# Editing a minibinder against an Amphi-Trp domain protein

The target is an Amphi-Trp domain-containing protein from Gammaproteobacteria.

Target sequence: MKRSKSSTFRHQSLQDSDSIATILSALQEGFAKGKLVLSDESGEIKLTPSGLLNVKLSADEEEHRHKLTLRISWQSPSQLPAKKGSLKVE

Starting binder sequence: DEEEEELTITVEIDDDGNAAIRIVYRRGRDRRRQEYVYRASSRVDGGELVAQILSEFKELVLAIARRR

Computed backbone of the complex, before any changes:
Amino acid sequence: MKRSKSSTFRHQSLQDSDSIATILSALQEGFAKGKLVLSDESGEIKLTPSGLLNVKLSADEEEHRHKLTLRISWQSPSQLPAKKGSLKVE
Amino acid sequence: DEEEEELTITVEIDDDGNAAIRIVYRRGRDRRRQEYVYRASSRVDGGELVAQILSEFKELVLAIARRR
């Protein structure tokens, strides 16, 4: 319906390892509680991860750098009208 | 209408131990979800399991950042 509105939050900064540990611990607590608030000088967004969470983790070492990526995704609750079906779960 | 939400956390660490973190959240849009189907079979139920994964991710980041 509406576009271009609070559908994106981006943050990038240089941090020492202790600061990164603090940021990651806060993310850890947010996922454990099911509520995350991300904010910086550019804005704020509140997330409520719910349902089945898909997680991908990757680590690369190239160009004299290590790049670690954690990707977590889930469906918005408003996406669950009664459309259950034929999913097989092992 | 397909409102998938995704949080991506990227940490890049150079040889001097300098690190940059990037956090990107996106909602909606991308409909190609083949990897999601495969990953759903890995089963991460609830936020506490994600928090455990984040804890392990943090340990890996710190191990790399503090090694050199």
């Amino acid at each position: 319906m509406k576009r271009s509105k609070s559908s994106t939050f981006r943050h990038q900064s240089l941090q020492d390892s202790d600061s990164i540990a603090t940021i990651l611990s806060a993310l850890q607590e947010g996922f454990a509680k099911g509520k995350l608030v991300l904010s910086d000088e550019s804005g704020e967004i509140k997330l409520t991860p719910s349902g089945l969470l898909n997680v991908k983790l990757s680590a690369d070492e190239e160009e004299h750098r290590h790049k670690l990526t954690l990707r977590i995704s889930w469906q918005s609750p408003s996406q669950l009208p009664a459309k259950k079906g034929s999913l097989k779960v092992e | 209408d397909e409102e998938e939400e995704e949080l991506t956390i990227t940490v890049e660490i150079d040889d001097d131990g300098n690190a940059a973190i990037r956090i990107v959240y996106r909602r909606g849009r991308d409909r190609r979800r083949q990897e999601y189907v495969y990953r759903a079979s890995s089963r991460v139920d609830g936020g506490e399991l994600v928090a455990q994964i984040l804890s392990e991710f943090k340990e890996l980041v710190l191990a790399i950042a503090r090694r050199r």

All structures and binding outcomes here are computed predictions, not measurements.

## Candidate 1

The starting binder, our first template, receives Glu5 to Lys, Val24 to Leu, Leu60 to Tyr and Leu62 to Phe. The modelled interface deteriorates.

In the binder's first strand, Lys5 keeps the backbone pairing with target Trp74 but loses glutamate's additional hydrogen bond to it and the contact with target Ser76. Leu24, in the second strand, only grazes target Arg10, where valine packed. The new helix aromatics find no new partners. Any of these edits could be responsible, and none is kept.

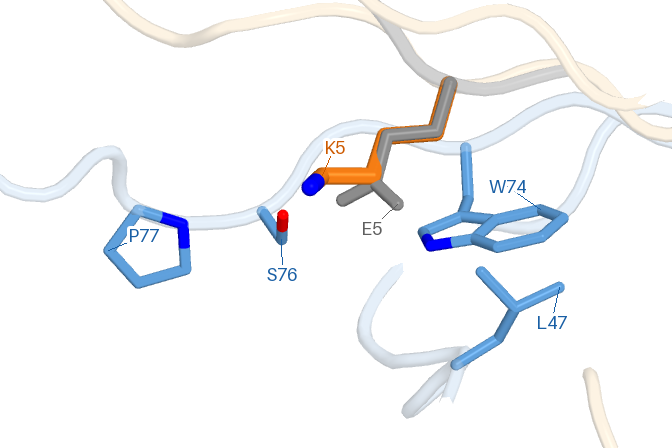
Glu5 to Lys near target Trp74 and Ser76, with the old side chain gray, the new one orange and target residues blue. Throughout, dashed lines are the polar contacts of just the one model drawn; the discussion ignores those that don't recur across predictions.

## Candidate 2

With Ile23 to Asn and Phe57 to Gln, predicted affinity decreases.

The binder's Ile23, in the second strand, pairs with the backbone of target His11, while its helical Phe57 lies against target Leu24, Leu57, Leu68, Thr69 and Leu70. Neither replacement can be placed reliably. Polar amides probably suit this hydrophobic core poorly, though their effects cannot be separated. The template stays.

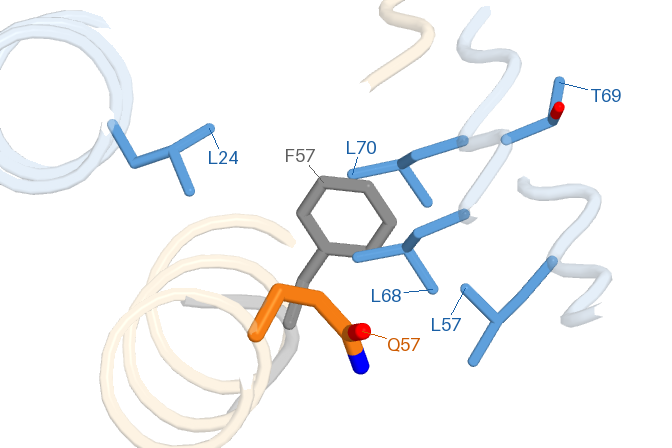
Phe57 to Gln among target Leu24, Leu57, Leu68 and Leu70.

## Candidate 3

The single edit Tyr25 to Arg is disfavored by the calculation.

From the binder's second strand, tyrosine covers target Ser7, Thr8, Ile45 and Leu47 and pairs with the backbone of target Phe9. Arginine retains only the Leu47 contact, and the binder shifts position. A flexible, charged chain appears to be a poor substitute for a broad ring on this partly hydrophobic patch, so tyrosine remains.

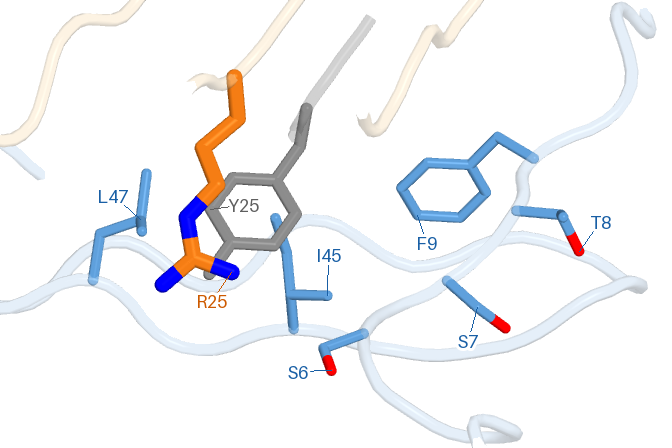
Tyr25 to Arg beside target Phe9, Ile45 and Leu47.

## Candidate 4

Combining Glu2 to Pro with Glu12 to Thr leaves predicted affinity about the same.

At the binder's N-terminus, Glu2 has no consistent partner, and proline merely brushes target Ser76. In the first strand, Glu12 rests against target Lys67, whereas the shorter threonine hardly reaches it. That contact seems dispensable, but the template is unchanged.

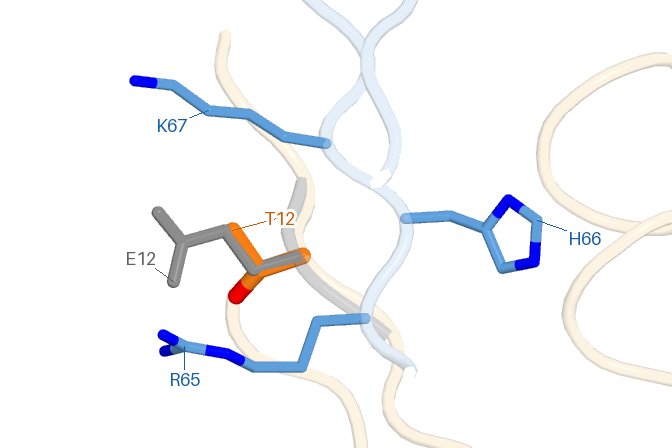
Glu12 to Thr near target His66 and Lys67.

## Candidate 5

Glu4 to Val, made alone, brings a predicted gain.

At the start of the binder's first strand, glutamate packs against and hydrogen-bonds to target Ser73. Valine makes only glancing contact with target Ser73, Trp74 and Gln75, so the contacts do not explain the result. Its branched side chain favors strand geometry and may steady this end of the sheet. This candidate becomes the template.

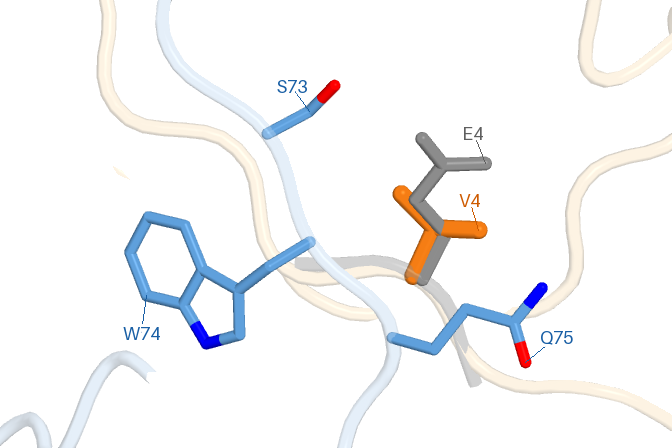
Glu4 to Val alongside target Ser73, Trp74 and Gln75.

## Candidate 6

After Glu5 to Asp and Asp30 to Pro, the modelled interface improves.

In the binder's first strand, Asp5 preserves glutamate's hydrogen bonds and packing with target Trp74 and Ser76, and adds a hydrogen bond to Ser76 involving the backbone. The shorter acid may fit this polar spot more closely. Binder residue 30 has no stable target contact before or after, though proline could stiffen its loop. Both edits carry forward and share the credit.

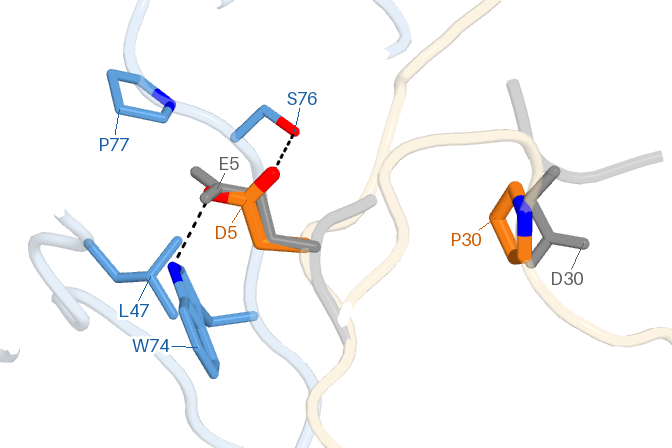
Glu5 to Asp and Asp30 to Pro, shown with target Trp74 and Ser76.

## Candidate 7

Ala19 to Leu together with Tyr36 to Gly is predicted to bind more tightly.

In the binder's second strand, Ala19 offers only backbone pairing with target Gln15. Leucine keeps this and reaches target Asp16, Ser17 and Ile20, plausibly filling space that alanine leaves open. Gly36 gives up the loop tyrosine's contact with target Asn54, and binder Arg66 loses its salt bridge to target Asp18. The pair enters the template, with neither edit tested alone.

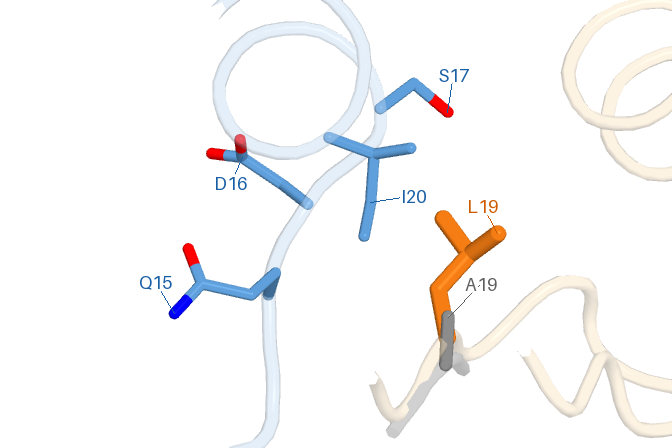
Ala19 to Leu by target Gln15, Asp16, Ser17 and Ile20.

## Candidate 8

Asp45 to His and Val50 to Phe give a predicted loss.

Binder residue 45, in the third strand, only skims target Gly51 either way. On the helix, Val50 sits against target Phe31, Leu53 and Ile72. Phenylalanine also reaches target Val55, but binder Ile53 loses that same partner and binder Ala51 loses target Ala32. The ring may crowd its neighbors out of place. Both edits are dropped.

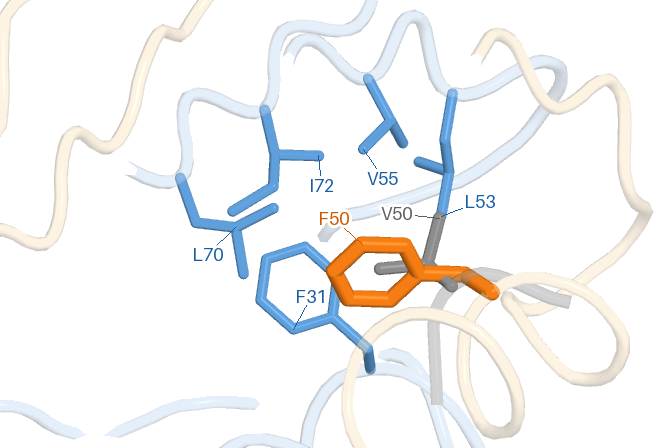
Val50 to Phe among target Phe31, Leu53, Val55 and Ile72.

## Candidate 9

A binder carrying Asp14 to Thr and Leu54 to Trp is predicted to bind more weakly.

Binder residue 14 ends the first strand and has little target contact in either form. The helix's Leu54 nestles among target Leu27, Gln28, Phe31 and Leu70. Tryptophan extends to target Ile72, while binder Ile9, Val50 and Ala51 each lose a packing partner. Overfilling of the core is a likely explanation, though not an isolated one. The template stands.

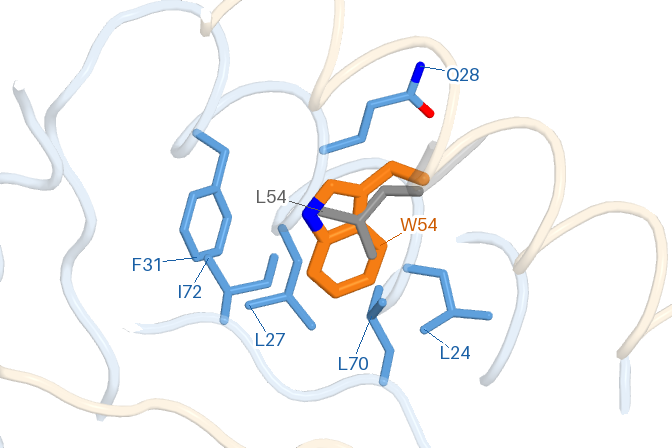
Leu54 to Trp among target Leu27, Gln28, Phe31, Leu70 and Ile72.

## Candidate 10

The edits are Asp15 to Glu and Leu19 to Pro, and the calculation shows no clear preference.

In a binder loop, Glu15 still touches target His64 but loses aspartate's hydrogen bonds to it. Pro19 maintains the backbone pairing with target Gln15 and the packing against target Asp16 and Ile20, suggesting that another nonpolar shape can serve here. Neither edit is adopted.

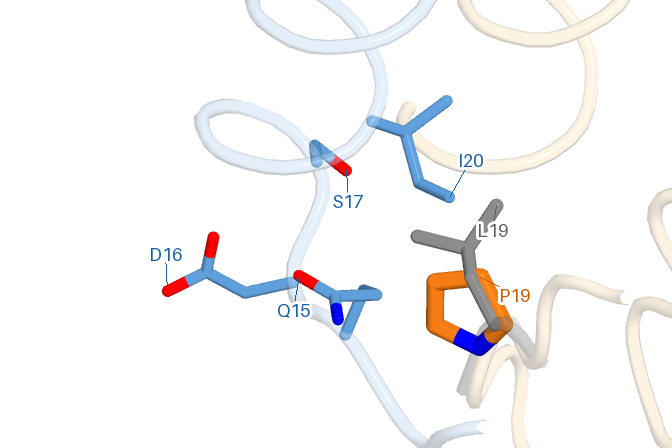
Leu19 to Pro next to target Gln15, Asp16 and Ile20.

## Candidate 11

With Gly47 to Pro as the only edit, predicted affinity increases.

Glycine, at the start of the binder's helix, scarcely meets the target. Proline packs against target Phe31, Pro49, Ser50 and Leu53. Its ring supplies nonpolar surface where there was no side chain, and its rigidity suits the first turn of a helix. Both effects probably help, and Pro47 joins the template.

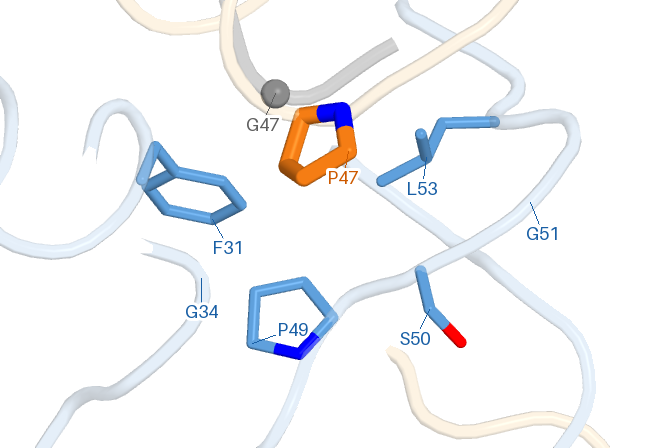
Gly47 to Pro against target Phe31, Pro49, Ser50 and Leu53.

## Candidate 12

Arg39 to Leu, Ala40 to Tyr, Ser42 to Ala and Arg68 to Gln are together favored by the calculation.

The first three lie in the binder's third strand and preserve its backbone pairing with target Val55 and Leu57. Leu39 gives up arginine's hydrogen bond to target Ala59, but both it and Tyr40 now pack against target Leu57. At the binder's C-terminus, Gln68 loses the hydrogen bond to target His66. Better burial of the target leucine may outweigh the lost polar contacts, although no edit can be credited alone. All four are carried forward.

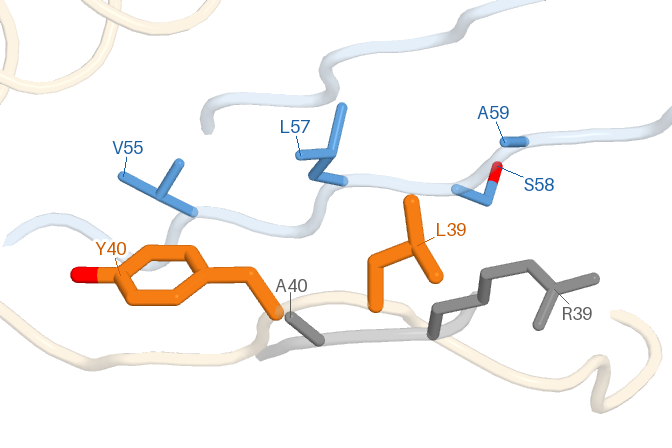
Arg39 to Leu and Ala40 to Tyr along target Val55, Leu57 and Ala59.

## Candidate 13

Arg33 to Asp leaves the modelled interface essentially as good as before.

Arginine in this binder loop has no lasting target contact. Aspartate comes just within reach of target Arg71 without forming a salt bridge. Opposite charges that meet so loosely seem to offer little, and the template keeps Arg33.

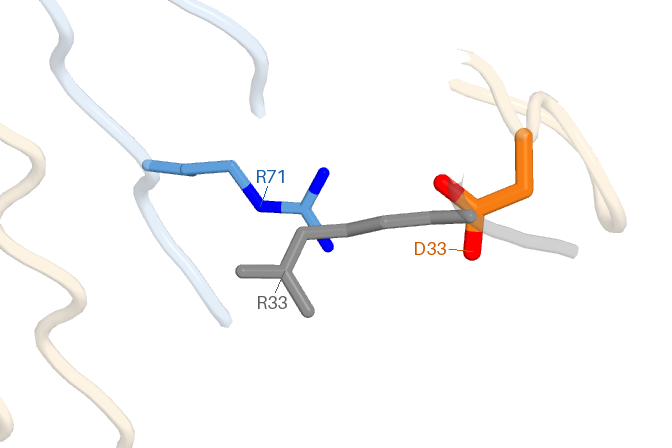
Arg33 to Asp near target Arg71.

## Candidate 14

For Glu6 to Asp with Leu19 to Met, predicted affinity holds level.

In the binder's first strand, Asp6 trades packing against target Arg71 and Ser73 for a salt bridge to Arg71. Exposed salt bridges often yield little because water competes for both charges. Met19, like leucine and proline, contacts target Ile20, again suggesting tolerance among nonpolar side chains. The template is retained.

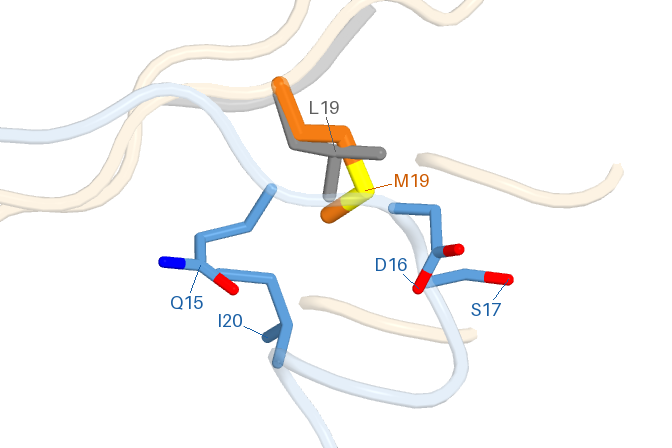
Leu19 to Met beside target Ser17 and Ile20.

## Candidate 15

Glu2 to Asp, Asp14 to Pro, Tyr40 to Ile and Ser55 to Asp produce no appreciable predicted change.

Binder residues 2 and 14 remain on the fringe of the interface, while Asp55 on the helix makes fuller contact with target Gln28. In the third strand, Ile40 reproduces tyrosine's pairing and packing with target Leu57, so an aromatic ring appears unnecessary there. These edits are not taken up.

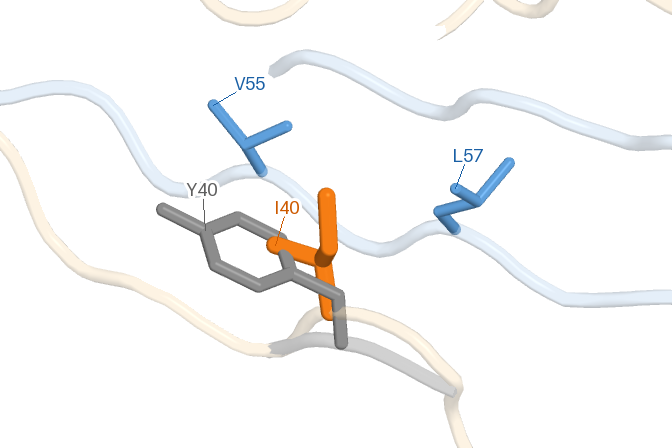
Tyr40 to Ile near target Val55 and Leu57.

## Candidate 16

Ile9 to Val, Ala51 to Leu, Ile53 to Tyr and Leu54 to Phe are jointly disfavored by the calculation.

In the binder's first strand, the shorter Val9 loses target Leu27. On the helix, Leu51 loses alanine's contact with target Phe31, and Tyr53 simply keeps target Val55. Phe54 reaches target Ile72, as tryptophan did. Three enlarged helix residues may disturb a close fit, but the cause cannot be narrowed to one. The template stays.

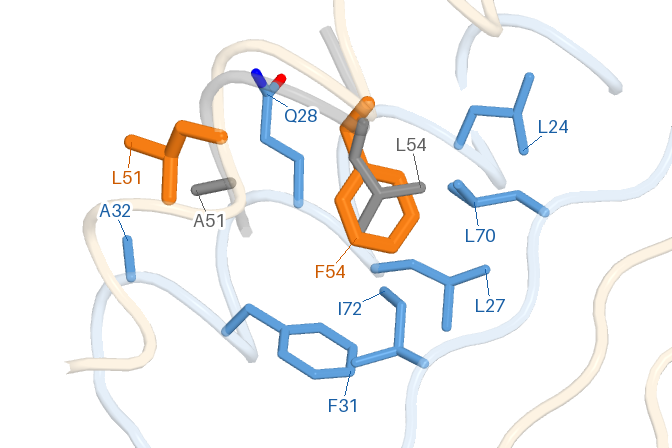
Leu54 to Phe and Ala51 to Leu facing target Leu27, Gln28, Phe31 and Ala32.

## What the target wants

The best design is candidate 12, which accumulates the edits of candidates 5, 6, 7, 11 and 12. Its modelled interface is confident and far better than the starting binder's.

Final binder sequence: DEEVDELTITVEIDDDGNLAIRIVYRRGRPRRRQEGVYLYSARVDGPELVAQILSEFKELVLAIARRQ

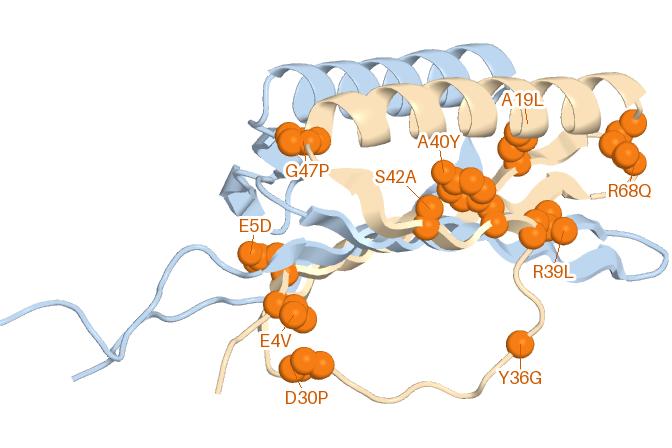
The whole final complex, with the target pale blue, the binder pale orange and side chains that differ from the start as orange spheres.

The predictions favor a binder whose three strands pair with the target's backbone while its helix fills a hydrophobic surface around target Leu24, Leu27, Phe31, Leu68 and Leu70. The binder's core is best left with aromatic Tyr25 and Phe57, aliphatic Ile9, Ile23, Val50 and Leu54, and a small Ala51.

Around that core, the clearest predicted gains come from binder Val4 in the first strand and Pro47 at the start of the helix, each tested alone. Grouped edits also support a short acid at binder position 5, facing target Trp74 and Ser76, a nonpolar side chain larger than alanine at 19, facing target Ile20, and hydrophobic residues at 39 and 40, covering target Leu57.

The calculations argue against arginine at binder position 25 and, less directly, against polar residues at 23 and 57, lysine at 5, and aromatic bulk at 50 or 54. Adjusting peripheral charges offers little predicted benefit. New packing is favored where there is room for it and the existing core stays intact.